Engineer: This site on the bacterial bleomycin resistance protein sets small, nonpolar residues beside a pair of arginines. A binder has to cover a surface with little to grip while also accommodating charge.

The target is: MPSSPLVPELYVSEIGRSRRFYTGVLGFALLYDRPEERFAYLVREGAALMLEQPADPARTWLAGPLEPPYGRGVNLQIAAADLGPLHAAVLAAGAPLLLPLEERWYRRDSLLLGQRQFVVQDPDGYLLRFCQDLGSRPAPDGGG

The starting minibinder is: MKKKVLLKHPYGEFLVDDEYVYLRFRDVNGKKHERKIAKTDDPEDLKFYYEFVKKLLEVLEEEDKRR

Modelled complex:
Amino acid sequence: MPSSPLVPELYVSEIGRSRRFYTGVLGFALLYDRPEERFAYLVREGAALMLEQPADPARTWLAGPLEPPYGRGVNLQIAAADLGPLHAAVLAAGAPLLLPLEERWYRRDSLLLGQRQFVVQDPDGYLLRFCQDLGSRPAPDGGG
Amino acid sequence: MKKKVLLKHPYGEFLVDDEYVYLRFRDVNGKKHERKIAKTDDPEDLKFYYEFVKKLLEVLEEEDKRR
């Protein structure tokens, strides 16, 4: 059974590099792989994606030339329970942050709703937007 | 236990057994984490993860000092 009804497959330039980034830095778990096909199936907190380094042009599906940065026009939003350790890992890896970590609290009726997010670029240029729901707090009544 | 400690730091450890490498660390809020990262059969993976974990633990220590 697939763990997700939508599973992006990302062509990558070097499967080892991408696998190390996604599992080590971003905290994806390797559900299974096919090393002979340079393929990995990854999961993180219910999100799934596949990585594949193409080998055979006849078996590779590209809408156009594959040139860095890959994935132009697409970004993947991925929910995460806690961005703190993830952001620290991204900083430690030196991965480009197109959107630095931000936190907002916005009013919805009697509540303030909190969110954190950042956008990191993977080794081939794919954009990953990690979002954390911070829940809610009572809104101030008197503005005080 | 059969896990071998490859790196020890006040904010965490990098460990390995026959199949996997593991990261244990404490974030700036004191919450403890443990991850099974990768299989141990690739020396390039071990080199990458060792350097990454070393840097991560430095980042966590630096962030905690700012609090």
């Amino acid at each position: 059974m697939p763990s997700s009804p939508l599973v992006p497959e990302l062509y990558v330039s070097e499967i080892g590099r991408s696998r190390r980034f996604y599992t080590g830095v971003l905290g994806f778990a390797l559900l299974y792989d096919r090393p002979e096909e340079r393929f990995a199936y990854l999961v993180r907190e219910g999100a799934a994606l596949m990585l594949e380094q193409p080998a055979d042009p006849a078996r590779t599906w590209l809408a156009g030339p594959l040139e860095p940065p890959y994935g132009r026009g697409v970004n993947l939003q991925i929910a995460a329970a806690d961005l703190g350790p993830l952001h620290a890992a991204v900083l430690a890896a030196g991965a480009p942050l197109l959107l630095p970590l931000e936190e907002r609290w916005y009013r919805r009726d009697s509540l303030l709703l909190g969110q954190r997010q950042f956008v990191v670029q993977d080794p081939d240029g794919y954009l990953l937007r990690f979002c954390q729901d911070l829940g809610s707090r009572p809104a101030p009544d008197g503005g005080g | 236990m059969k896990k071998k400690v490859l790196l020890k730091h006040p904010y965490g450890e990098f460990l390995v057994d026959d199949e996997y490498v593991y990261l244990r660390f404490r974030d700036v809020n004191g919450k403890k984490h443990e991850r099974k990262i990768a299989k141990t059969d690739d020396p390039e993976d071990l080199k990458f993860y060792y350097e990454f974990v070393k840097k991560l633990l430095e980042v966590l220590e630096e962030e905690d000092k700012r609090r």

Analyst: The binder's helix lies across the target's helices, with its Asp45 pairing with target Arg19 and Arg20, and its nonpolar side chains covering target Gly24, Val25 and several alanines. All structures and binding effects here are computed, so confirming them would take experiments.

Engineer: The first trial changes binder histidine 9 to serine in the first strand and asparagine 29 to aspartate in a loop. Neither has a steady target contact. What happens?

Analyst: It is a far poorer predicted binder, with no reliable placement on the target. Contacts do not explain why. The start remains the reference, the best design so far, on which each trial builds.

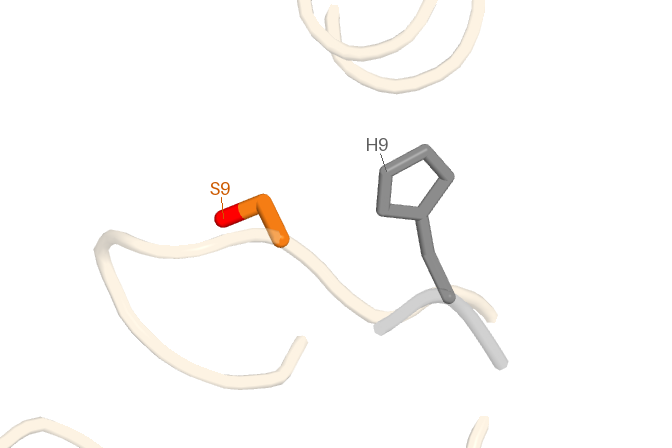
Histidine 9 to serine, with the old side chain gray and the new orange; target residues, blue in close-ups, are too distant to appear. These views use one predicted model apiece and draw its polar contacts as dashes; some don't hold up in repeat predictions, and the text doesn't count them.

Engineer: What about aspartate 27 to glutamate and isoleucine 37 to leucine, in the third and fourth strands? Asp27 sits near the target's similarly charged Asp82, and Ile37 grazes target Thr23 and Gly24.

Analyst: The calculation disfavors them. Leu37 makes a backbone hydrogen bond with target Thr23, but Glu27 has no steady partner and the binder shifts. Packing lost on target Val25, Pro85 and Ala88 may outweigh the gains.

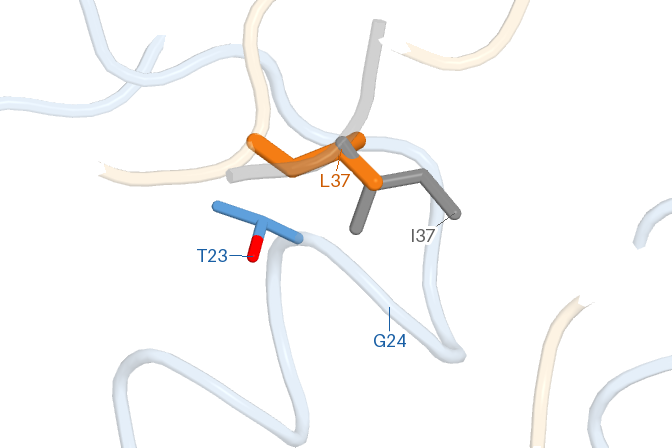
Isoleucine 37 to leucine, beside target Thr23 and Gly24.

Engineer: In the helix, Lys55 rests on target Ala92, and Leu56 on target Ala88 and Ala89. How do lysine 55 to arginine and leucine 56 to valine fare?

Analyst: They are strongly disfavored, and no dependable bound arrangement emerges. Valine is shorter and less suited to helices, which may contribute.

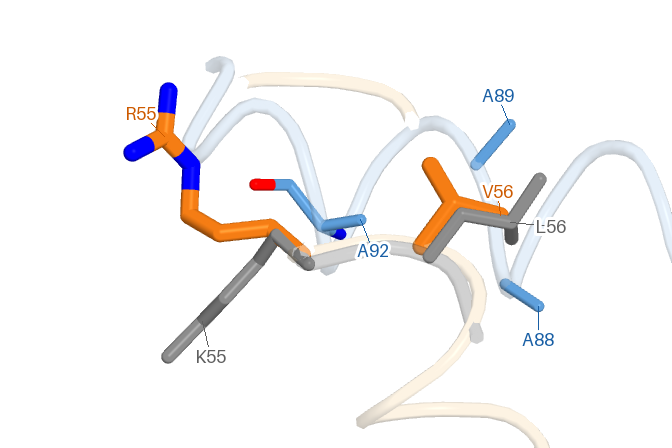
Lysine 55 to arginine and leucine 56 to valine, with target Ala88, Ala89 and Ala92.

Engineer: Take leucine 56 to phenylalanine, over those same alanines, with alanine 38 to glycine, a fourth-strand position lacking steady contact.

Analyst: This is a better predicted binder and becomes the reference. Phe56 still meets target Ala88 and Ala89, while Gly38 gains no partner. A broad ring plausibly covers their methyl groups more fully, though neither mutation is tested alone.

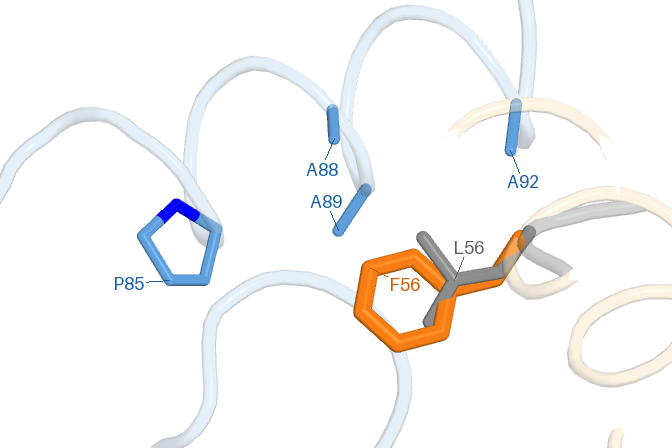
Leucine 56 to phenylalanine, with target Pro85, Ala88, Ala89 and Ala92.

Engineer: And phenylalanine 14 to leucine with tyrosine 49 to methionine? Phe14, in the second strand, has no steady partner. The helix's Tyr49 lies against target Arg20 and Gly24 and hydrogen bonds to Thr23.

Analyst: The calculation favors the pair, and both join the reference. Met49 keeps the packing without the hydrogen bond, and Leu14 stays off the interface. Binder Arg35 now reaches target Gly27, and Ile37 settles against target Thr23 and Gly24. Flexible methionine may let that strand approach, although Leu14 could also contribute.

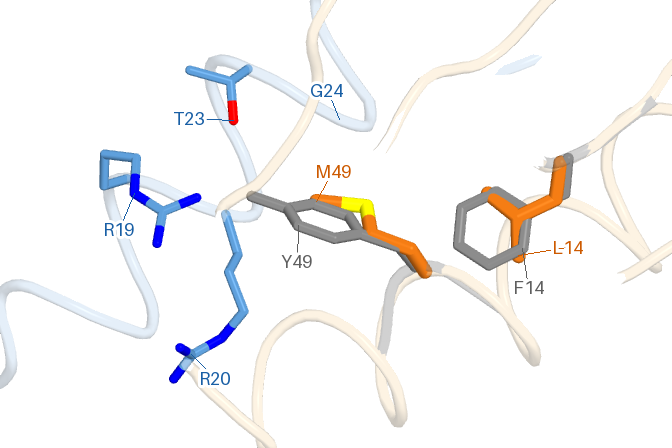
Tyrosine 49 to methionine and phenylalanine 14 to leucine, with target Arg20, Thr23 and Gly24.

Engineer: Fourth-strand Arg35 touches target Gly27 but lies near the target's positive Arg44. The helix's Phe48 covers target Arg20 and Val25. What of arginine 35 to glutamine with phenylalanine 48 to methionine?

Analyst: The result is a much poorer predicted binder that cannot be placed with confidence. Losing the ring may remove important packing, but the two effects cannot be separated.

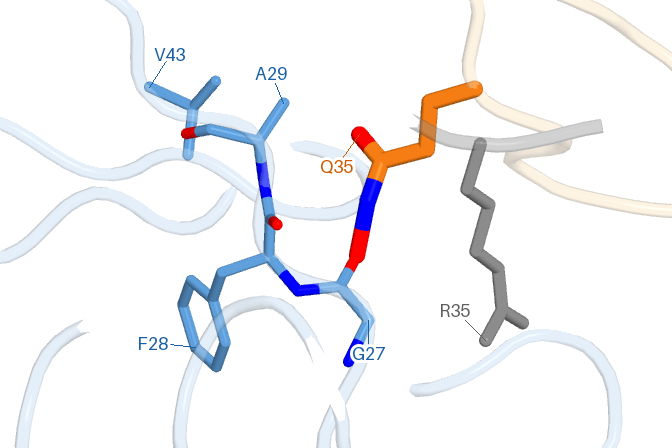
Arginine 35 to glutamine, with target Gly27, Phe28, Ala29 and Val43.

Engineer: Next come lysine 39 to arginine and phenylalanine 52 to leucine. Fourth-strand Lys39 forms a salt bridge with target Asp33, while the helix's Phe52 spans target Gly24, Val25, Ala89 and Ala93.

Analyst: The calculation strongly disfavors this trial. Arg39 keeps the bridge and adds packing, but Leu52 reaches only target Gly24 and Val25, and the binder shifts. Leucine seems too small to span both target helices.

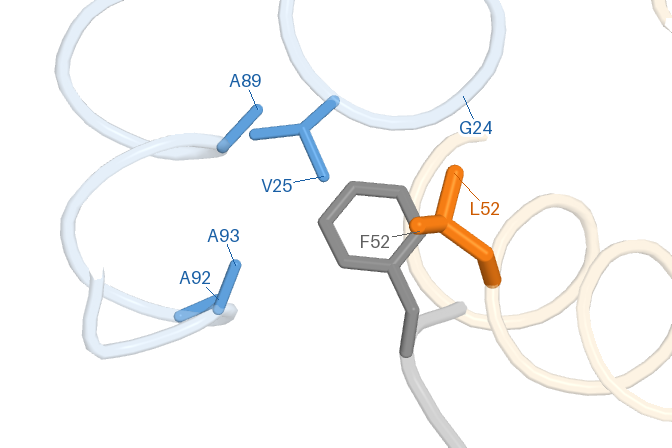
Phenylalanine 52 to leucine, with target Gly24, Val25, Ala89 and Ala93.

Engineer: How about arginine 35 to leucine, at the target Gly27 contact, plus aspartate 42 to glutamine? That loop aspartate pairs with target Arg20.

Analyst: They make a poorer predicted binder. Leu35 loses steady contact, and Gln42 only brushes target Arg19. A neutral amide cannot replace a salt bridge, which probably accounts for part of the cost.

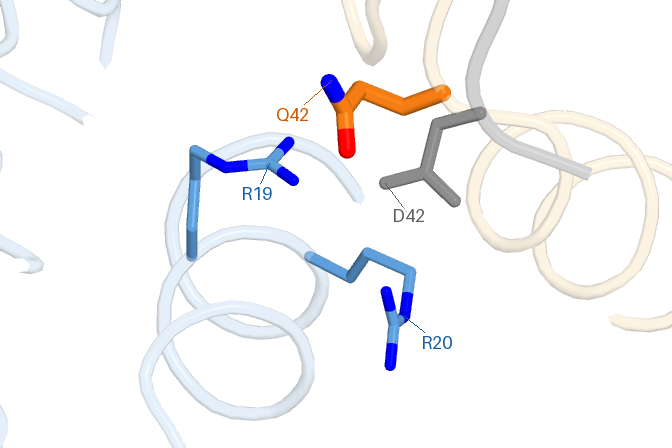
Aspartate 42 to glutamine, near target Arg19 and Arg20.

Engineer: Consider phenylalanine 52 to tyrosine, where the ring spans two target helices, and valine 59 to leucine, farther along the binder's helix against target Ala88 and Ala92.

Analyst: That pair is heavily disfavored. Tyr52 keeps its packing and hydrogen bonds to the backbone of target Gly24, while Leu59 adds target Leu91. However, binder Ile37 leaves target Gly24, and Phe48 leaves target Val25. The added bulk may unseat these neighbors.

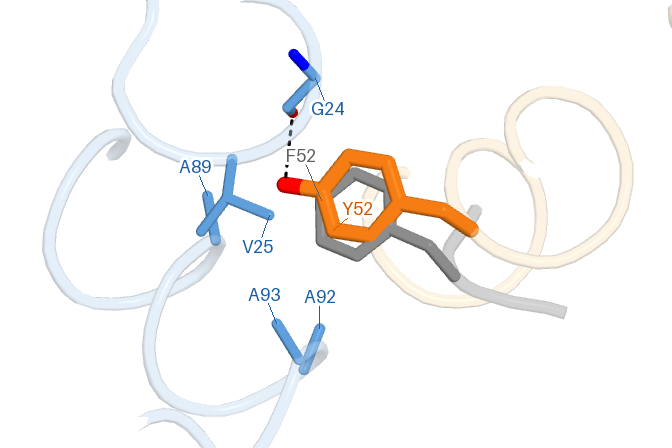
Phenylalanine 52 to tyrosine, with target Gly24, Val25, Ala89, Ala92 and Ala93.

Engineer: What follows from aspartate 27 to glutamate with aspartate 45 to glutamate? Asp27 touches target Pro85 near Asp82, and Asp45 bridges target Arg19 and Arg20.

Analyst: A far poorer predicted binder. Glu27 keeps the same neighbors, while Glu45 still touches target Arg20 but bridges only Arg19. The shorter acid may have the geometry to engage both, although Glu27 also appears in an earlier disfavored pair.

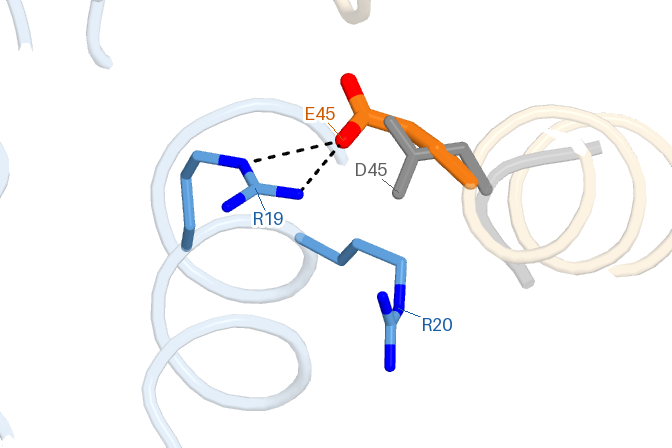
Aspartate 45 to glutamate, beside target Arg19 and Arg20.

Engineer: Now arginine 35 to histidine, over target Gly27, and isoleucine 37 to methionine. Ile37 covers target Thr23 and Gly24, with a backbone hydrogen bond to the threonine.

Analyst: The calculation disfavors them. His35 retains its packing and bonds to the backbone of target Thr23. Met37 keeps its hydrogen bond but packs only against target Gly24. Binder Asp42 and Met49 lose their hold on target Arg20, suggesting a disturbance beyond the strand.

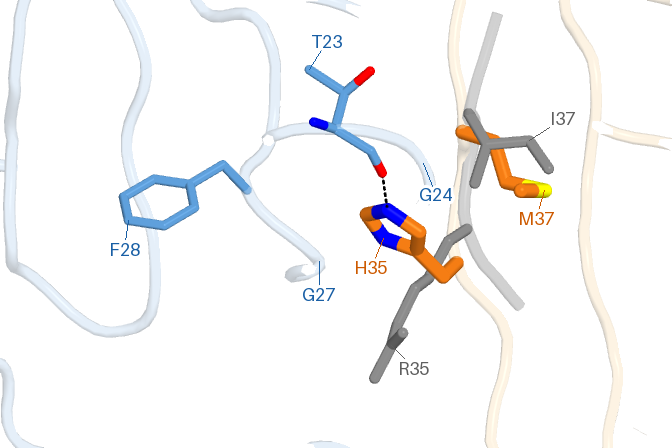
Arginine 35 to histidine and isoleucine 37 to methionine, with target Thr23, Gly24 and Gly27.

Engineer: Suppose arginine 35 to tyrosine, again at target Gly27, accompanies methionine 49 to tyrosine, against target Arg20 and Gly24?

Analyst: That is a poorer predicted binder. Tyr49 regains its hydrogen bond to target Thr23, but Tyr35 has no steady contact, Ile37 loses packing on that threonine, and Asp42 loses its bridge. One hydrogen bond apparently cannot repay those losses.

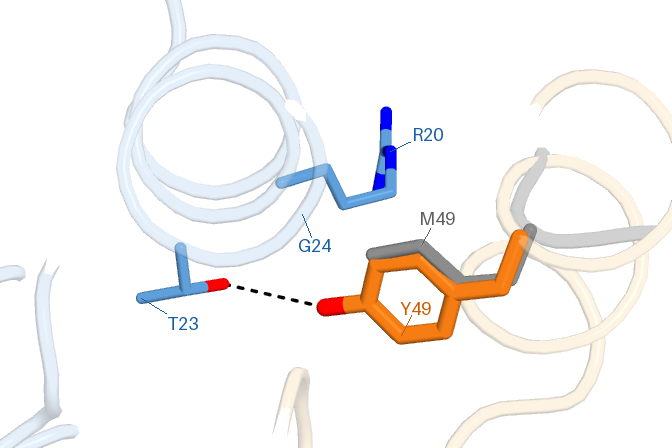
Methionine 49 to tyrosine, with target Arg20, Thr23 and Gly24.

Engineer: And the same arginine 35 to tyrosine with glutamate 44 to tryptophan, at a helix position that skims target Arg20?

Analyst: This trial is strongly disfavored, with no trustworthy placement. The bulky indole may fit badly, or losing negative charge near the target's arginines may hurt, but no contacts settle it.

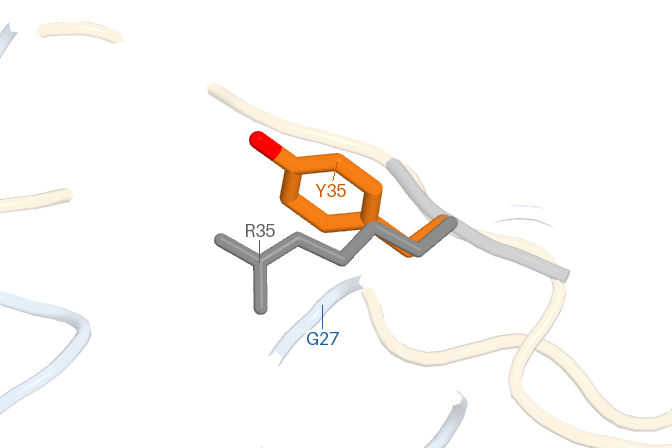
Arginine 35 to tyrosine, near target Gly27.

Engineer: How do arginine 35 to methionine and phenylalanine 48 to tyrosine compare? The arginine touches target Gly27, and the ring target Arg20 and Val25.

Analyst: They give a poorer predicted binder than the reference. Both replacements keep that packing, so the contacts leave the result unexplained.

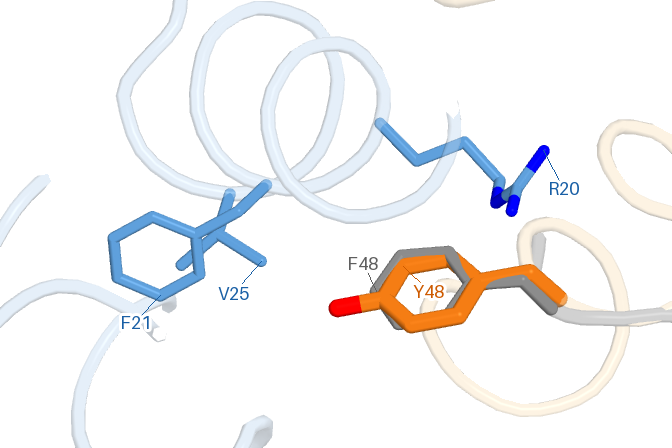
Phenylalanine 48 to tyrosine, with target Arg20, Phe21 and Val25.

Engineer: What about isoleucine 37 to histidine, over target Thr23 and Gly24, with lysine 39 to tyrosine, at the bridge to target Asp33?

Analyst: The calculation disfavors them by a wide margin. His37 keeps similar contacts, but Tyr39 trades the bridge for packing on target Leu30. Binder Asp42 also loses its bridge, so reduced charge pairing is a likely cause.

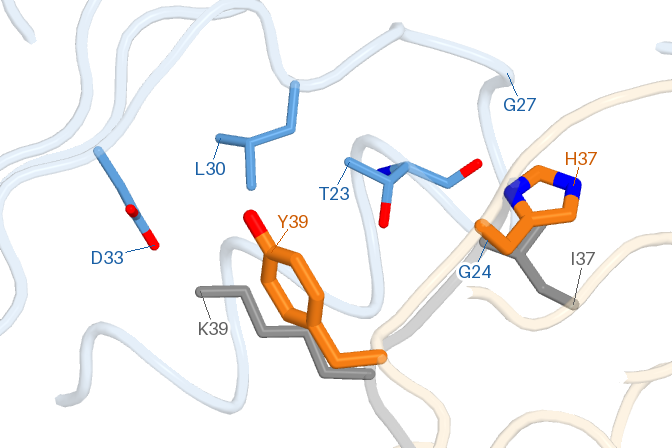
Isoleucine 37 to histidine and lysine 39 to tyrosine, with target Thr23, Gly24, Leu30 and Asp33.

Engineer: Take aspartate 42 to histidine, at the bridge to target Arg20, and phenylalanine 56 to threonine, over target Ala88 and Ala89.

Analyst: It is a much poorer predicted binder. His42 merely grazes target Arg19 and Asp33, and Thr56 holds only target Ala89. New backbone hydrogen bonds elsewhere seem unable to replace the lost charge and nonpolar coverage.

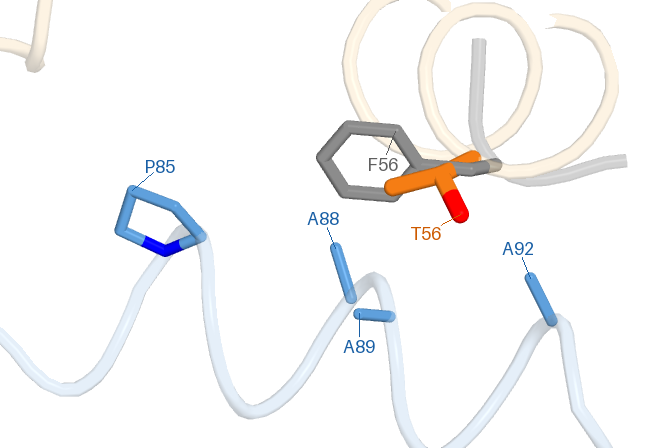
Phenylalanine 56 to threonine, with target Pro85, Ala88, Ala89 and Ala92.

Engineer: And glutamate 44 to aspartate with glutamate 63 to leucine? Both sit in the helix, the former just reaching target Arg20, the latter target Ala88 and Leu91.

Analyst: Predicted binding is essentially unchanged, so the reference stays. Asp44 remains marginal, and Leu63 rests on target Ala88, perhaps too peripherally to matter.

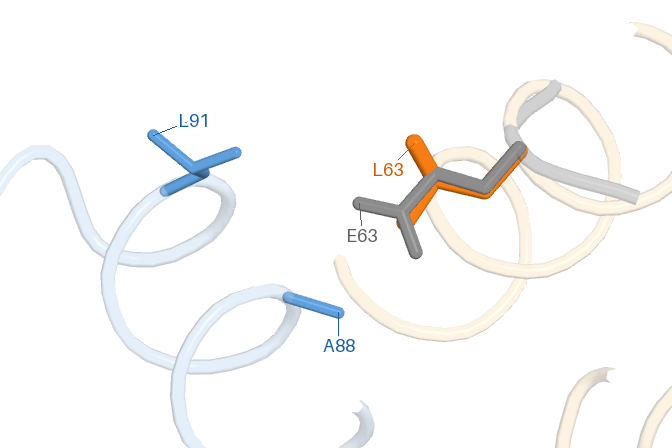
Glutamate 63 to leucine, near target Ala88 and Leu91.

Engineer: Which design is best overall?

Analyst: The one carrying Leu14, Gly38, Met49 and Phe56. It is a far better predicted binder than the start, with a confidently modelled interface.

Its sequence is: MKKKVLLKHPYGELLVDDEYVYLRFRDVNGKKHERKIGKTDDPEDLKFMYEFVKKFLEVLEEEDKRR

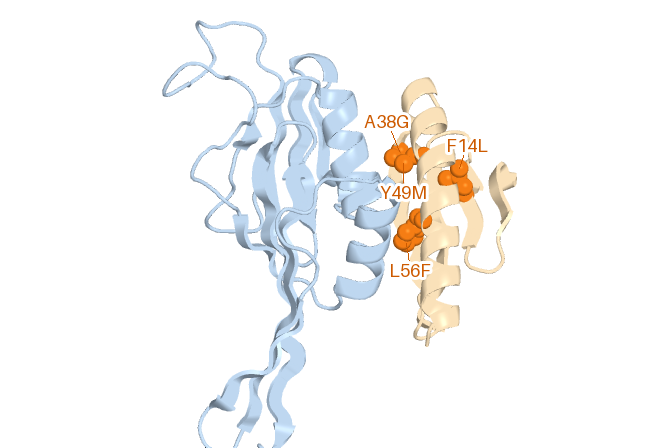
The final complex, with the target pale blue, the binder pale orange and the changed side chains as orange spheres.

Engineer: What does this target want from a binder?

Analyst: The predictions favor broad nonpolar side chains over its small residues: phenylalanines at binder positions 48, 52 and 56, supported by flexible Met49, compact Val59 and the strand's Ile37. Around them, they favor short acids at 42 and 45 for the target's arginines, and Lys39 for target Asp33. Binder Arg35 is retained despite a nearby like charge.

Because mutations come in pairs, individual preferences remain inferences. Still, the predictions argue against shrinking positions 52 or 56, putting tyrosine at 48, 49 or 52, lengthening Asp45, or giving up salt bridges for extra packing or hydrogen bonds.